User: How can a small helical binder hold on to a surface that mixes aromatic rings with charged side chains? The target is a TetR family transcriptional regulator from Bacillales.

Target sequence: MARPINEEKRLERRKRILKEAIILFAESGYSNTTTAIIAQSVGVTPGTIFQYFPSKEALYYAAVLEPLADIQVKSLACLQQEGTPGVLIKNMVAEQFNHIYFYTNELRLVQSVLGQRIRFPELTQKVLESIKVMTDAIESVYAKGQLMGEFNKSFSPAMISRAYISFLNGVGLTLGESIIHHPEWENLKGHAFYLFAPIQPKEKLEESE

Starting binder: NDHVQKALKMARAWEKEAKERGSDALVRRLRELQKQLEKLDADKTLDEDTTTARAMAIFNKISKVGEKLAQ

Co-folded model of the target and the binder:
Amino acid sequence: MARPINEEKRLERRKRILKEAIILFAESGYSNTTTAIIAQSVGVTPGTIFQYFPSKEALYYAAVLEPLADIQVKSLACLQQEGTPGVLIKNMVAEQFNHIYFYTNELRLVQSVLGQRIRFPELTQKVLESIKVMTDAIESVYAKGQLMGEFNKSFSPAMISRAYISFLNGVGLTLGESIIHHPEWENLKGHAFYLFAPIQPKEKLEESE
Amino acid sequence: NDHVQKALKMARAWEKEAKERGSDALVRRLRELQKQLEKLDADKTLDEDTTTARAMAIFNKISKVGEKLAQ
């Protein structure tokens, strides 16, 4: 009883520290956010922060990389499900748009790292490696979809994957607060899927008869 | 719960759109989904991860209504 409760409390506190750090880093930037400010936001001492994260830089790395790994796992899982490549890509797009809607601050931290590559070169490399894993997976599934007649064969899978990832990042950067309240969110998902140059569903349905 | 609140904001935005289009059935569906979110948020017996997962499942249902309205 006590050991599971103490470990559960420790994990819960770590989650709270990380969540507040993400918000504060996203709102104020790395340099303007101190562990003392984060500790005050959580209701703990700065010394308590260091029990979970040995430095501000370690906390920042976790704030950037842990949410990125979570969406990467979910996105890759979408591409590994049963179904046609077109359906798998559509489901992945929906999952990634859900992530942008719920995790805007996390996305903006990743974008900040990519925009200031000299500041955190090792962190930047880890982010770029994560992006490459995603683009390679999308590229592979898209190429299969081209062979199956779901997507236009004239387009390079590598270039389409890069265009999609660029569009996704742009949605996070340019819509700001309107993302949360925008009634046309589903239209943006449709535009994201359109970047893959899908072939009309009517033709697929008629062929499957 | 933060996911519940964000899902409610989306459902309210689509409800406004459905009302403007005169889609009474979709308005009722969106109000039903909002009630499910409110009940979920009020349930203090659930841990945060469970509440979050269920809020996201309801958000997917809201998204399907939005998909119909976007067509």
């Amino acid at each position: 009883m006590a050991r599971p409760i103490n470990e559960e409390k420790r994990l819960e506190r770590r989650k709270r520290i990380l969540k507040e750090a993400i918000i504060l880093f996203a709102e104020s930037g790395y340099s303007n956010t101190t562990t003392a400010i984060i500790a005050q936001s959580v209701g703990v001492t700065p010394g308590t922060i260091f029990q979970y994260f040995p430095s501000k830089e370690a906390l920042y790395y976790a704030a950037v990389l842990e949410p990125l790994a979570d969406i990467q796992v979910k996105s890759l899982a979408c591409l590994q499900q049963e179904g046609t490549p077109g359906v798998l890509i559509k489901n992945m797009v929906a999952e990634q748009f859900n992530h942008i809607y719920f995790y805007t601050n996390e996305l903006r931290l990743v974008q900040s790292v990519l925009g200031q590559r000299i500041r955190f070169p090792e962190l930047t490399q880890k982010v770029l490696e994560s992006i490459k894993v995603m683009t390679d997976a999308i590229e592979s599934v898209y190429a299969k979809g081209q062979l199956m007649g779901e997507f236009n064969k004239s387009f390079s899978p590598a270039m389409i994957s890069r265009a999609y990832i660029s569009f996704l990042n742009g949605v996070g950067l340019t819509l700001g607060e309107s993302i949360i309240h925008h009634p046309e969110w589903e239209n943006l998902k449709g535009h994201a899927f359109y970047l893959f140059a899908p072939i009309q569903p009517k033709e697929k349905l008629e062929e499957s008869e | 719960n933060d996911h519940v609140q964000k899902a409610l904001k989306m459902a309210r935005a689509w409800e406004k759109e459905a009302k403007e289009r005169g889609s009474d059935a979709l308005v009722r569906r969106l109000r039903e989904l909002q009630k499910q979110l409110e009940k979920l948020d009020a349930d203090k017996t659930l841990d945060e991860d469970t509440t979050t997962a269920r809020a996201m499942a309801i958000f997917n249902k809201i998204s399907k209504v939005g998909e119909k309205l976007a067509q």

Advisor: It has to cover the rings while accommodating the polar groups around them. Binder helices 1 and 3 face target Y101, F102 and Y103 and the stretch from H181 to E186, while binder E48 and D49 pair with target K19 and K15. All structures and binding changes here are computed from modelled interfaces, not measured.

User: Take the starting binder as the template. What does H3Y/F59I do?

Advisor: Binder H3 rests on target F102 and Y103 and hydrogen-bonds to Y103, while F59 lies against N98, Y101 and F102. The pair is expected to hurt badly. No reliable binding arrangement emerges. Losing the F59 ring could be responsible, but this mutant cannot separate the changes.

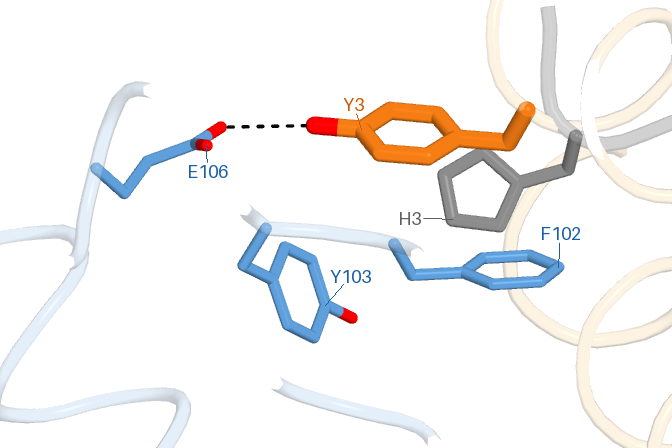
H3Y is shown near target F102, Y103 and E106, with the old side chain gray, the new one orange and target residues blue. Only one of the repeated predictions is pictured each time, with dashes for its possible hydrogen bonds; the text counts only contacts that most of the models share.

User: What about S63R/G66N?

Advisor: Both original residues graze target E186, and S63 also brushes K189. Computed binding goes down. R63 hydrogen-bonds to target N98 and meets W185, and N66 bonds to the P183 backbone, but the binder shifts and loses its salt bridges to target K15 and K19. Arginine's positive charge beside K189 may contribute.

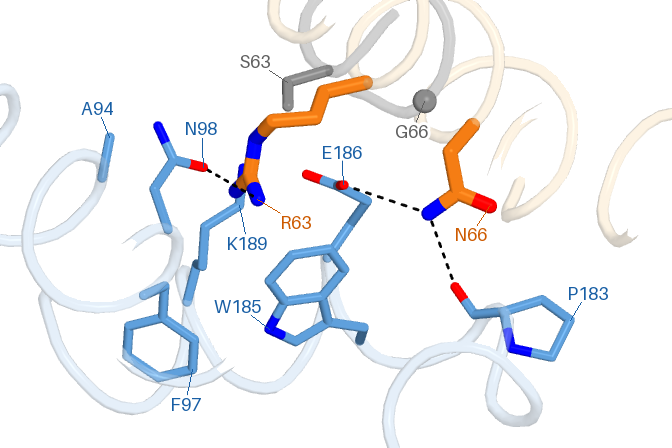
S63R/G66N is shown with target N98, P183, W185, E186 and K189.

User: Binder E67 sits near a like charge, target E186. How does E67V fare?

Advisor: The modelled interface deteriorates. Valine packs against E186, but binder M10 leaves target W185 and the salt bridges to target K15 and K19 disappear. Perhaps the glutamate helps position helix 3 despite the apparent repulsion.

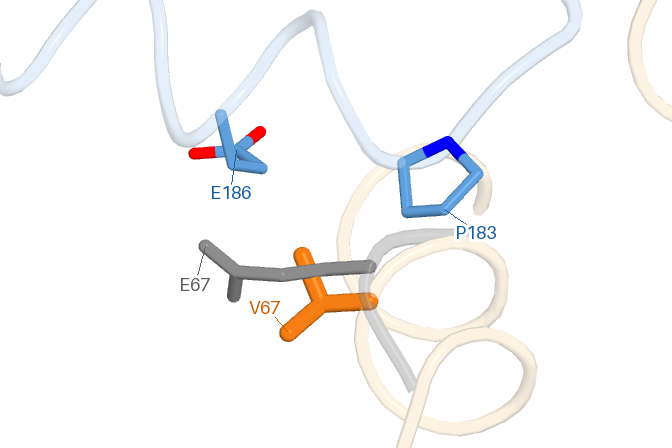
E67V is shown with target P183 and E186, the old binder overlaid on the new pose.

User: And M10F?

Advisor: Binder M10 nestles against target Y101 and W185. The change is predicted to weaken binding. Phenylalanine keeps those partners and adds H182, so the contacts don't explain the loss. A rigid ring may simply fit less comfortably.

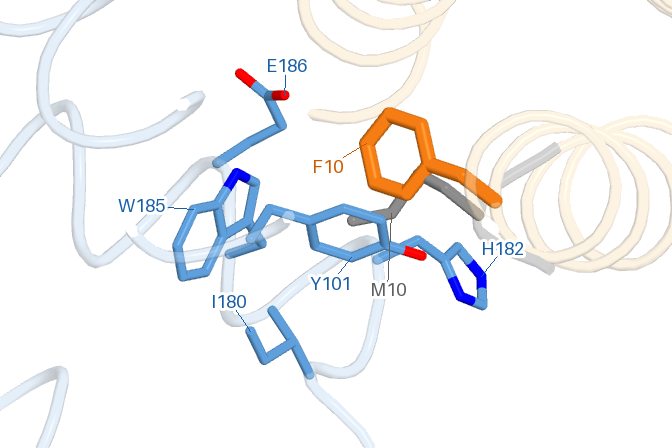
M10F is shown among target Y101, I180, H182, W185 and E186.

User: What happens with K6F/F59V?

Advisor: Binder K6 lies along target Y101 and F102, hydrogen-bonding to Y101 through its own backbone and also to the backbone of F102. F59 covers the same rings. Computed binding drops sharply, and the model finds no dependable placement. Either change could be responsible, though replacing F59 has again accompanied a collapse.

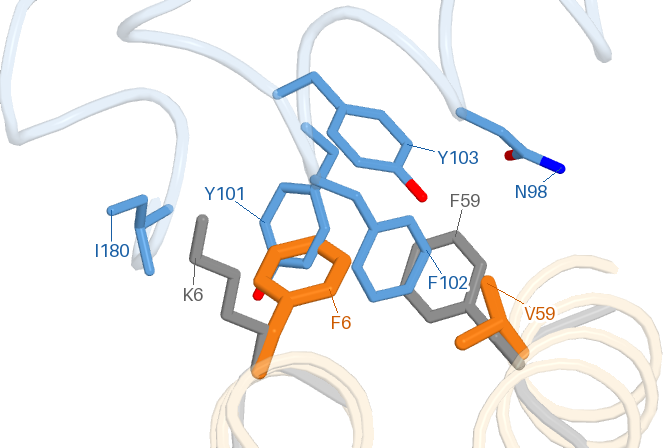
K6F/F59V is overlaid on the template's pose, with target N98, Y101, F102, Y103 and I180.

User: How about N60A?

Advisor: Binder N60 hydrogen-bonds to target N98. Swapping it is predicted to be harmless, with no gain either, so the template stays. Alanine makes no lasting target contact, suggesting that the bond is worth little more than bonding to water.

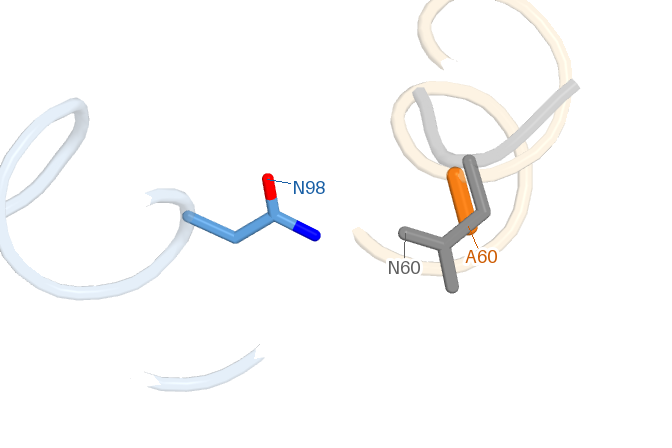
N60A is shown beside target N98.

User: What does H3F do?

Advisor: It replaces the histidine that touches target F102 and bonds to Y103. Computed binding holds about level. Phenylalanine keeps the packing without the hydrogen bond, so a ring seems sufficient. That makes F59I the likelier culprit in H3Y/F59I, though tyrosine alone is untested.

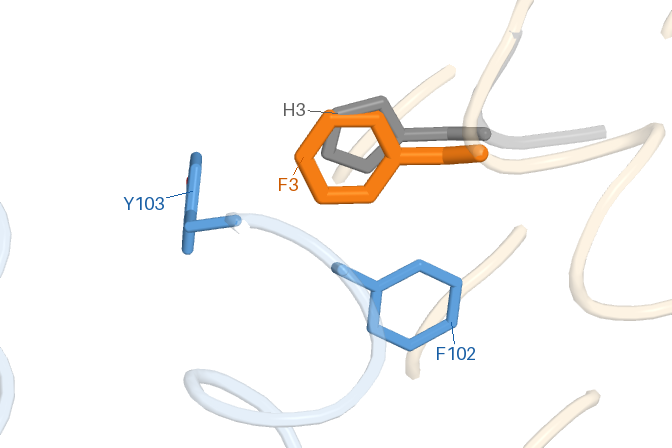
H3F is shown with target F102 and Y103.

User: And W14A/E67L?

Advisor: Binder W14 leans on target P183 and E186, and E67 is that glutamate's neighbor. Together the changes are expected to hurt. The binder shifts, with A14 touching target H181 and L67 touching E186, and the salt bridge to target K19 is lost. Both the missing ring and the missing glutamate could matter.

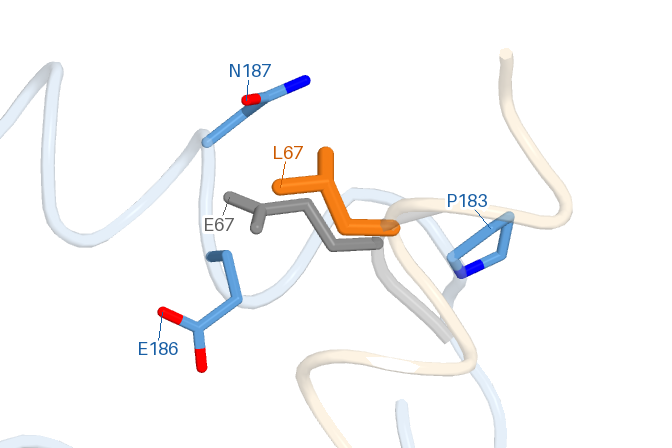
E67L is shown with target P183, E186 and N187, the old binder overlaid on the new pose.

User: What about W14Y?

Advisor: This exchanges the ring lying on target P183 and E186. The modelled interface improves, and this mutant becomes the template. Tyrosine keeps those partners, adds H182 and hydrogen-bonds to E186, while binder A13 and E17 reach target H181 and P183. A smaller ring with a hydroxyl probably suits this partly polar patch, even though binder D49 loses its link to target K15.

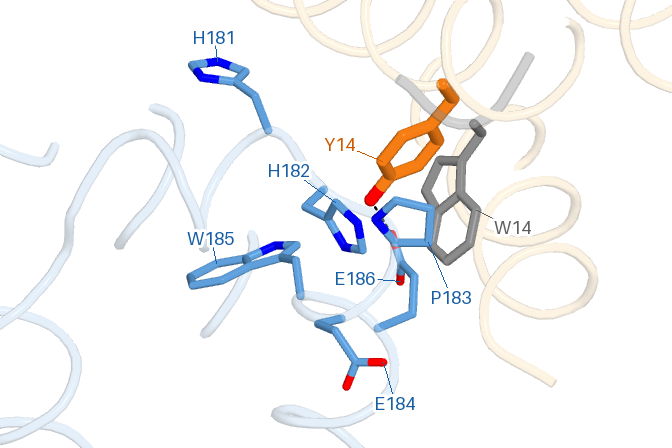
W14Y is shown against the target stretch from H181 to E186.

User: On that template, what does E17A/A70V do?

Advisor: Binder E17 and A70 both touch target P183. The pair is predicted to be harmless but no better, so it is left behind. Both replacements still meet the proline, and V70 reaches N187. These spots appear tolerant of modest nonpolar side chains.

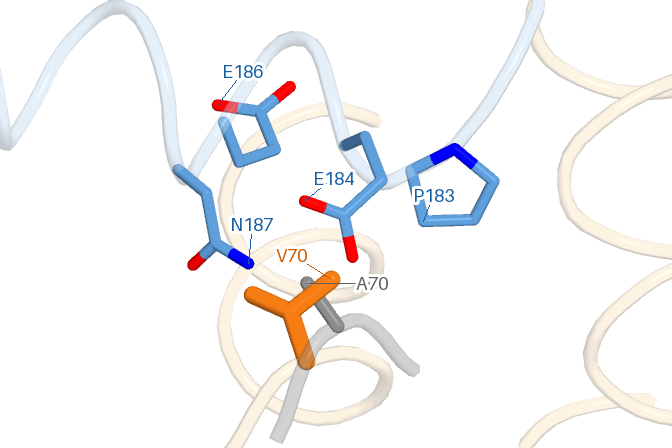
A70V is shown near target P183, E184, E186 and N187.

User: And E67S/A70V?

Advisor: In this template, binder E67 packs on target E186, with A70 on P183. Computed binding goes down. Serine hardly reaches E186, while V70 spreads onto E184 and N187. Since A70V is tolerated alongside E17A, suspicion falls on losing E67.

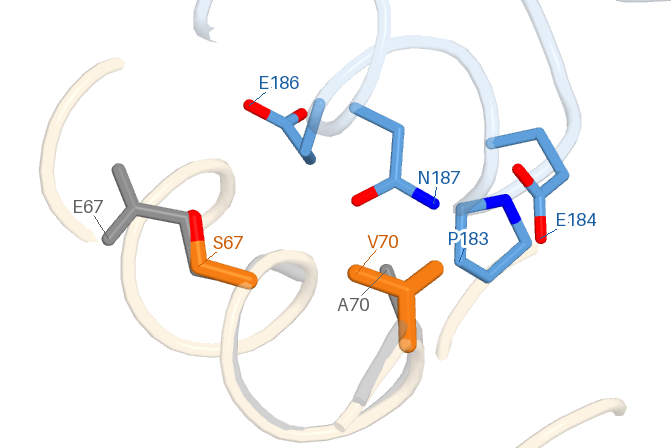
E67S/A70V is shown with target P183, E184, E186 and N187.

User: How does K6R fare?

Advisor: Binder K6 supplies packing and hydrogen bonds at target Y101 and F102. Arginine is predicted to be harmful. It retains those contacts and adds a bond to the Y101 backbone, so the contacts leave the result unexplained. Keeping the charge is evidently not enough.

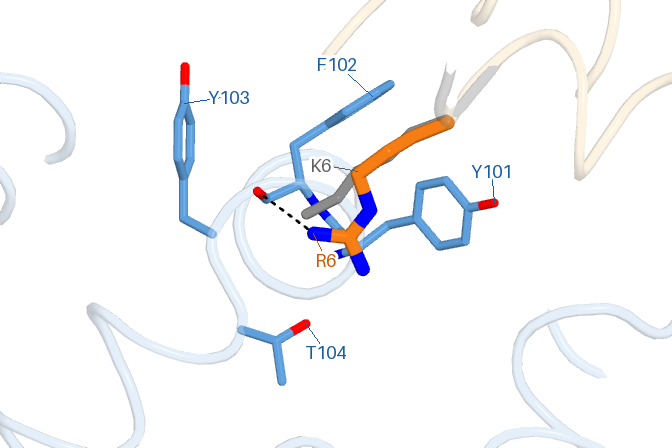
K6R is shown beside target Y101, F102, Y103 and T104.

User: What about S63Y?

Advisor: Binder S63 now hydrogen-bonds to target K189. This change is predicted to weaken binding severely. No credible docked arrangement remains. Together with the arginine mutant, this suggests there is little room for a large side chain here.

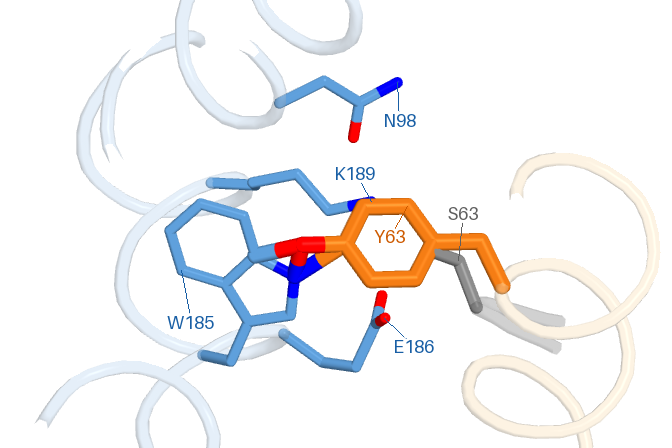
S63Y is shown with target N98, W185, E186 and K189.

User: And Y14I?

Advisor: Binder Y14 covers target H182, P183 and E186 and bonds to the glutamate. The modelled interface deteriorates. Isoleucine has no stable hold on the target, and binder S63 and E67 lose their grip on K189 and E186. The position seems to need a ring's reach, which a branched hydrophobe cannot supply.

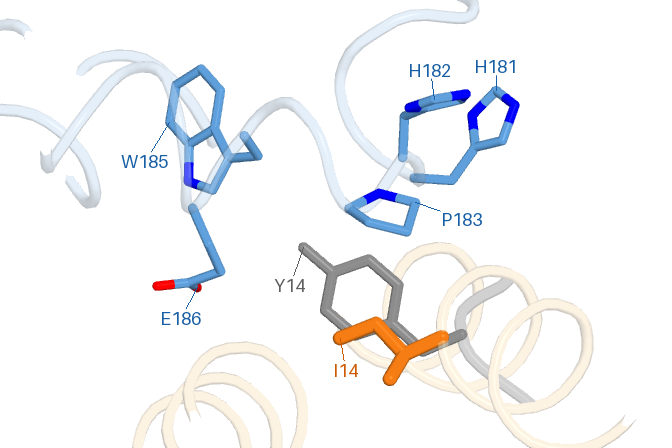
Y14I is shown with target H181, H182, P183, W185 and E186.

User: What happens with M10T/E17S?

Advisor: Binder M10 now touches target Y101 and H181, and E17 touches P183. Computed binding is essentially unchanged, and the template stays. T10 hydrogen-bonds to Y101 and H181, while S17 only skims P183 and binder K6 lets go of F102. The gains and losses may cancel.

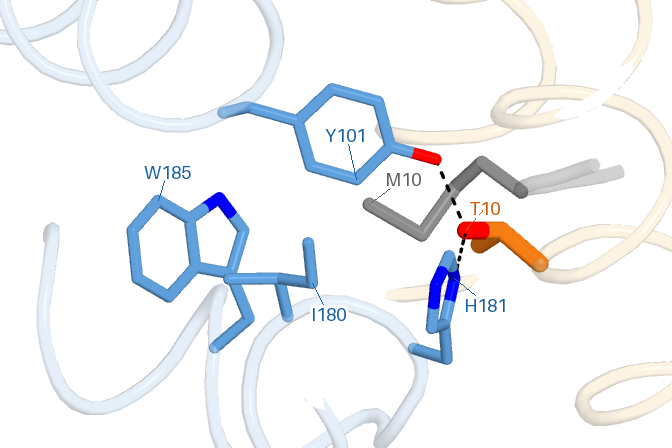
M10T is shown among target Y101, I180, H181 and W185.

User: How about L69E?

Advisor: Binder L69 rests against target P183. The change is expected to hurt greatly. Glutamate makes no lasting target contact, and binder Y14, S63 and E67 lose contacts with H182, K189 and E186 respectively. A charge is probably a poor partner for the nonpolar proline ring, and the leucine may also support the binder's fold.

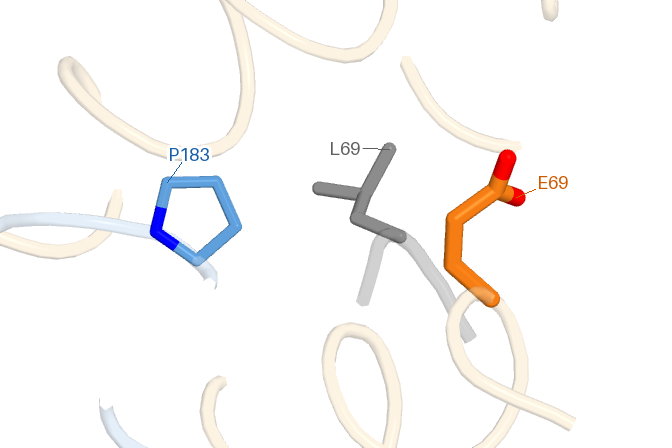
L69E is shown near target P183.

User: And E20K/T52S?

Advisor: Neither binder residue touches the target consistently. The pair is predicted to be helpful and becomes the template. K20 and S52 stay out of contact too, but binder M10 regains target W185, E17 meets H182, and D49 again pairs with target K15. The effect is presumably indirect, through charge or helix positioning, and neither change can be credited alone.

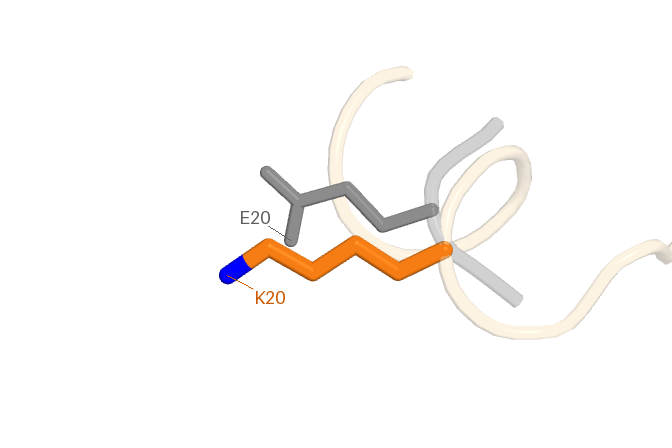
E20K is shown, with no target residue close enough to draw.

User: Which design comes out best overall?

Advisor: The one carrying W14Y/E20K/T52S, whose predicted binding is far better than the starting binder's, with a confidently modelled interface.

Final binder: NDHVQKALKMARAYEKEAKKRGSDALVRRLRELQKQLEKLDADKTLDEDTTSARAMAIFNKISKVGEKLAQ

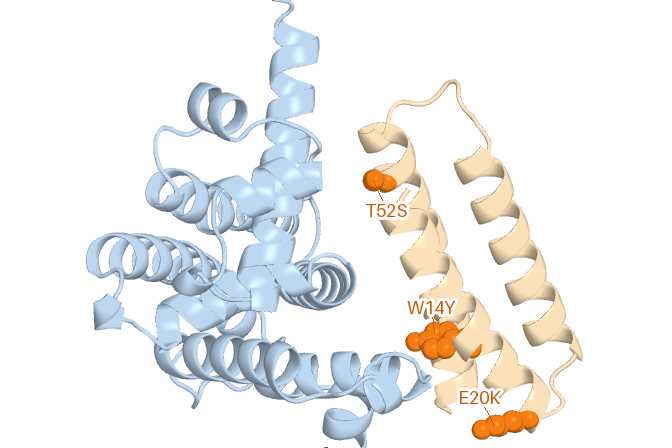
The final complex is shown with the target pale blue, the binder pale orange and the side chains that differ from the start as orange spheres.

User: So what does this target want from a binder?

Advisor: The predictions favor covering two patches. At target Y101, F102 and Y103, they favor a ring at binder position 3, lysine at 6 and probably phenylalanine at 59, though F59 is never changed alone. Position 10 accepts methionine, or threonine alongside E17S. Around target H182, P183 and E186, they favor tyrosine at 14 for packing plus a hydrogen bond, a small serine at 63, glutamate at 67 and a nonpolar leucine at 69. Positions 17, 60 and 70 look more forgiving, and K20 with S52 appears to help from outside the interface.

They disfavor bulk at 63, phenylalanine at 10, arginine at 6, losing the ring at 14 and an acid at 69. They also argue against removing E67 merely because it sits near a like charge.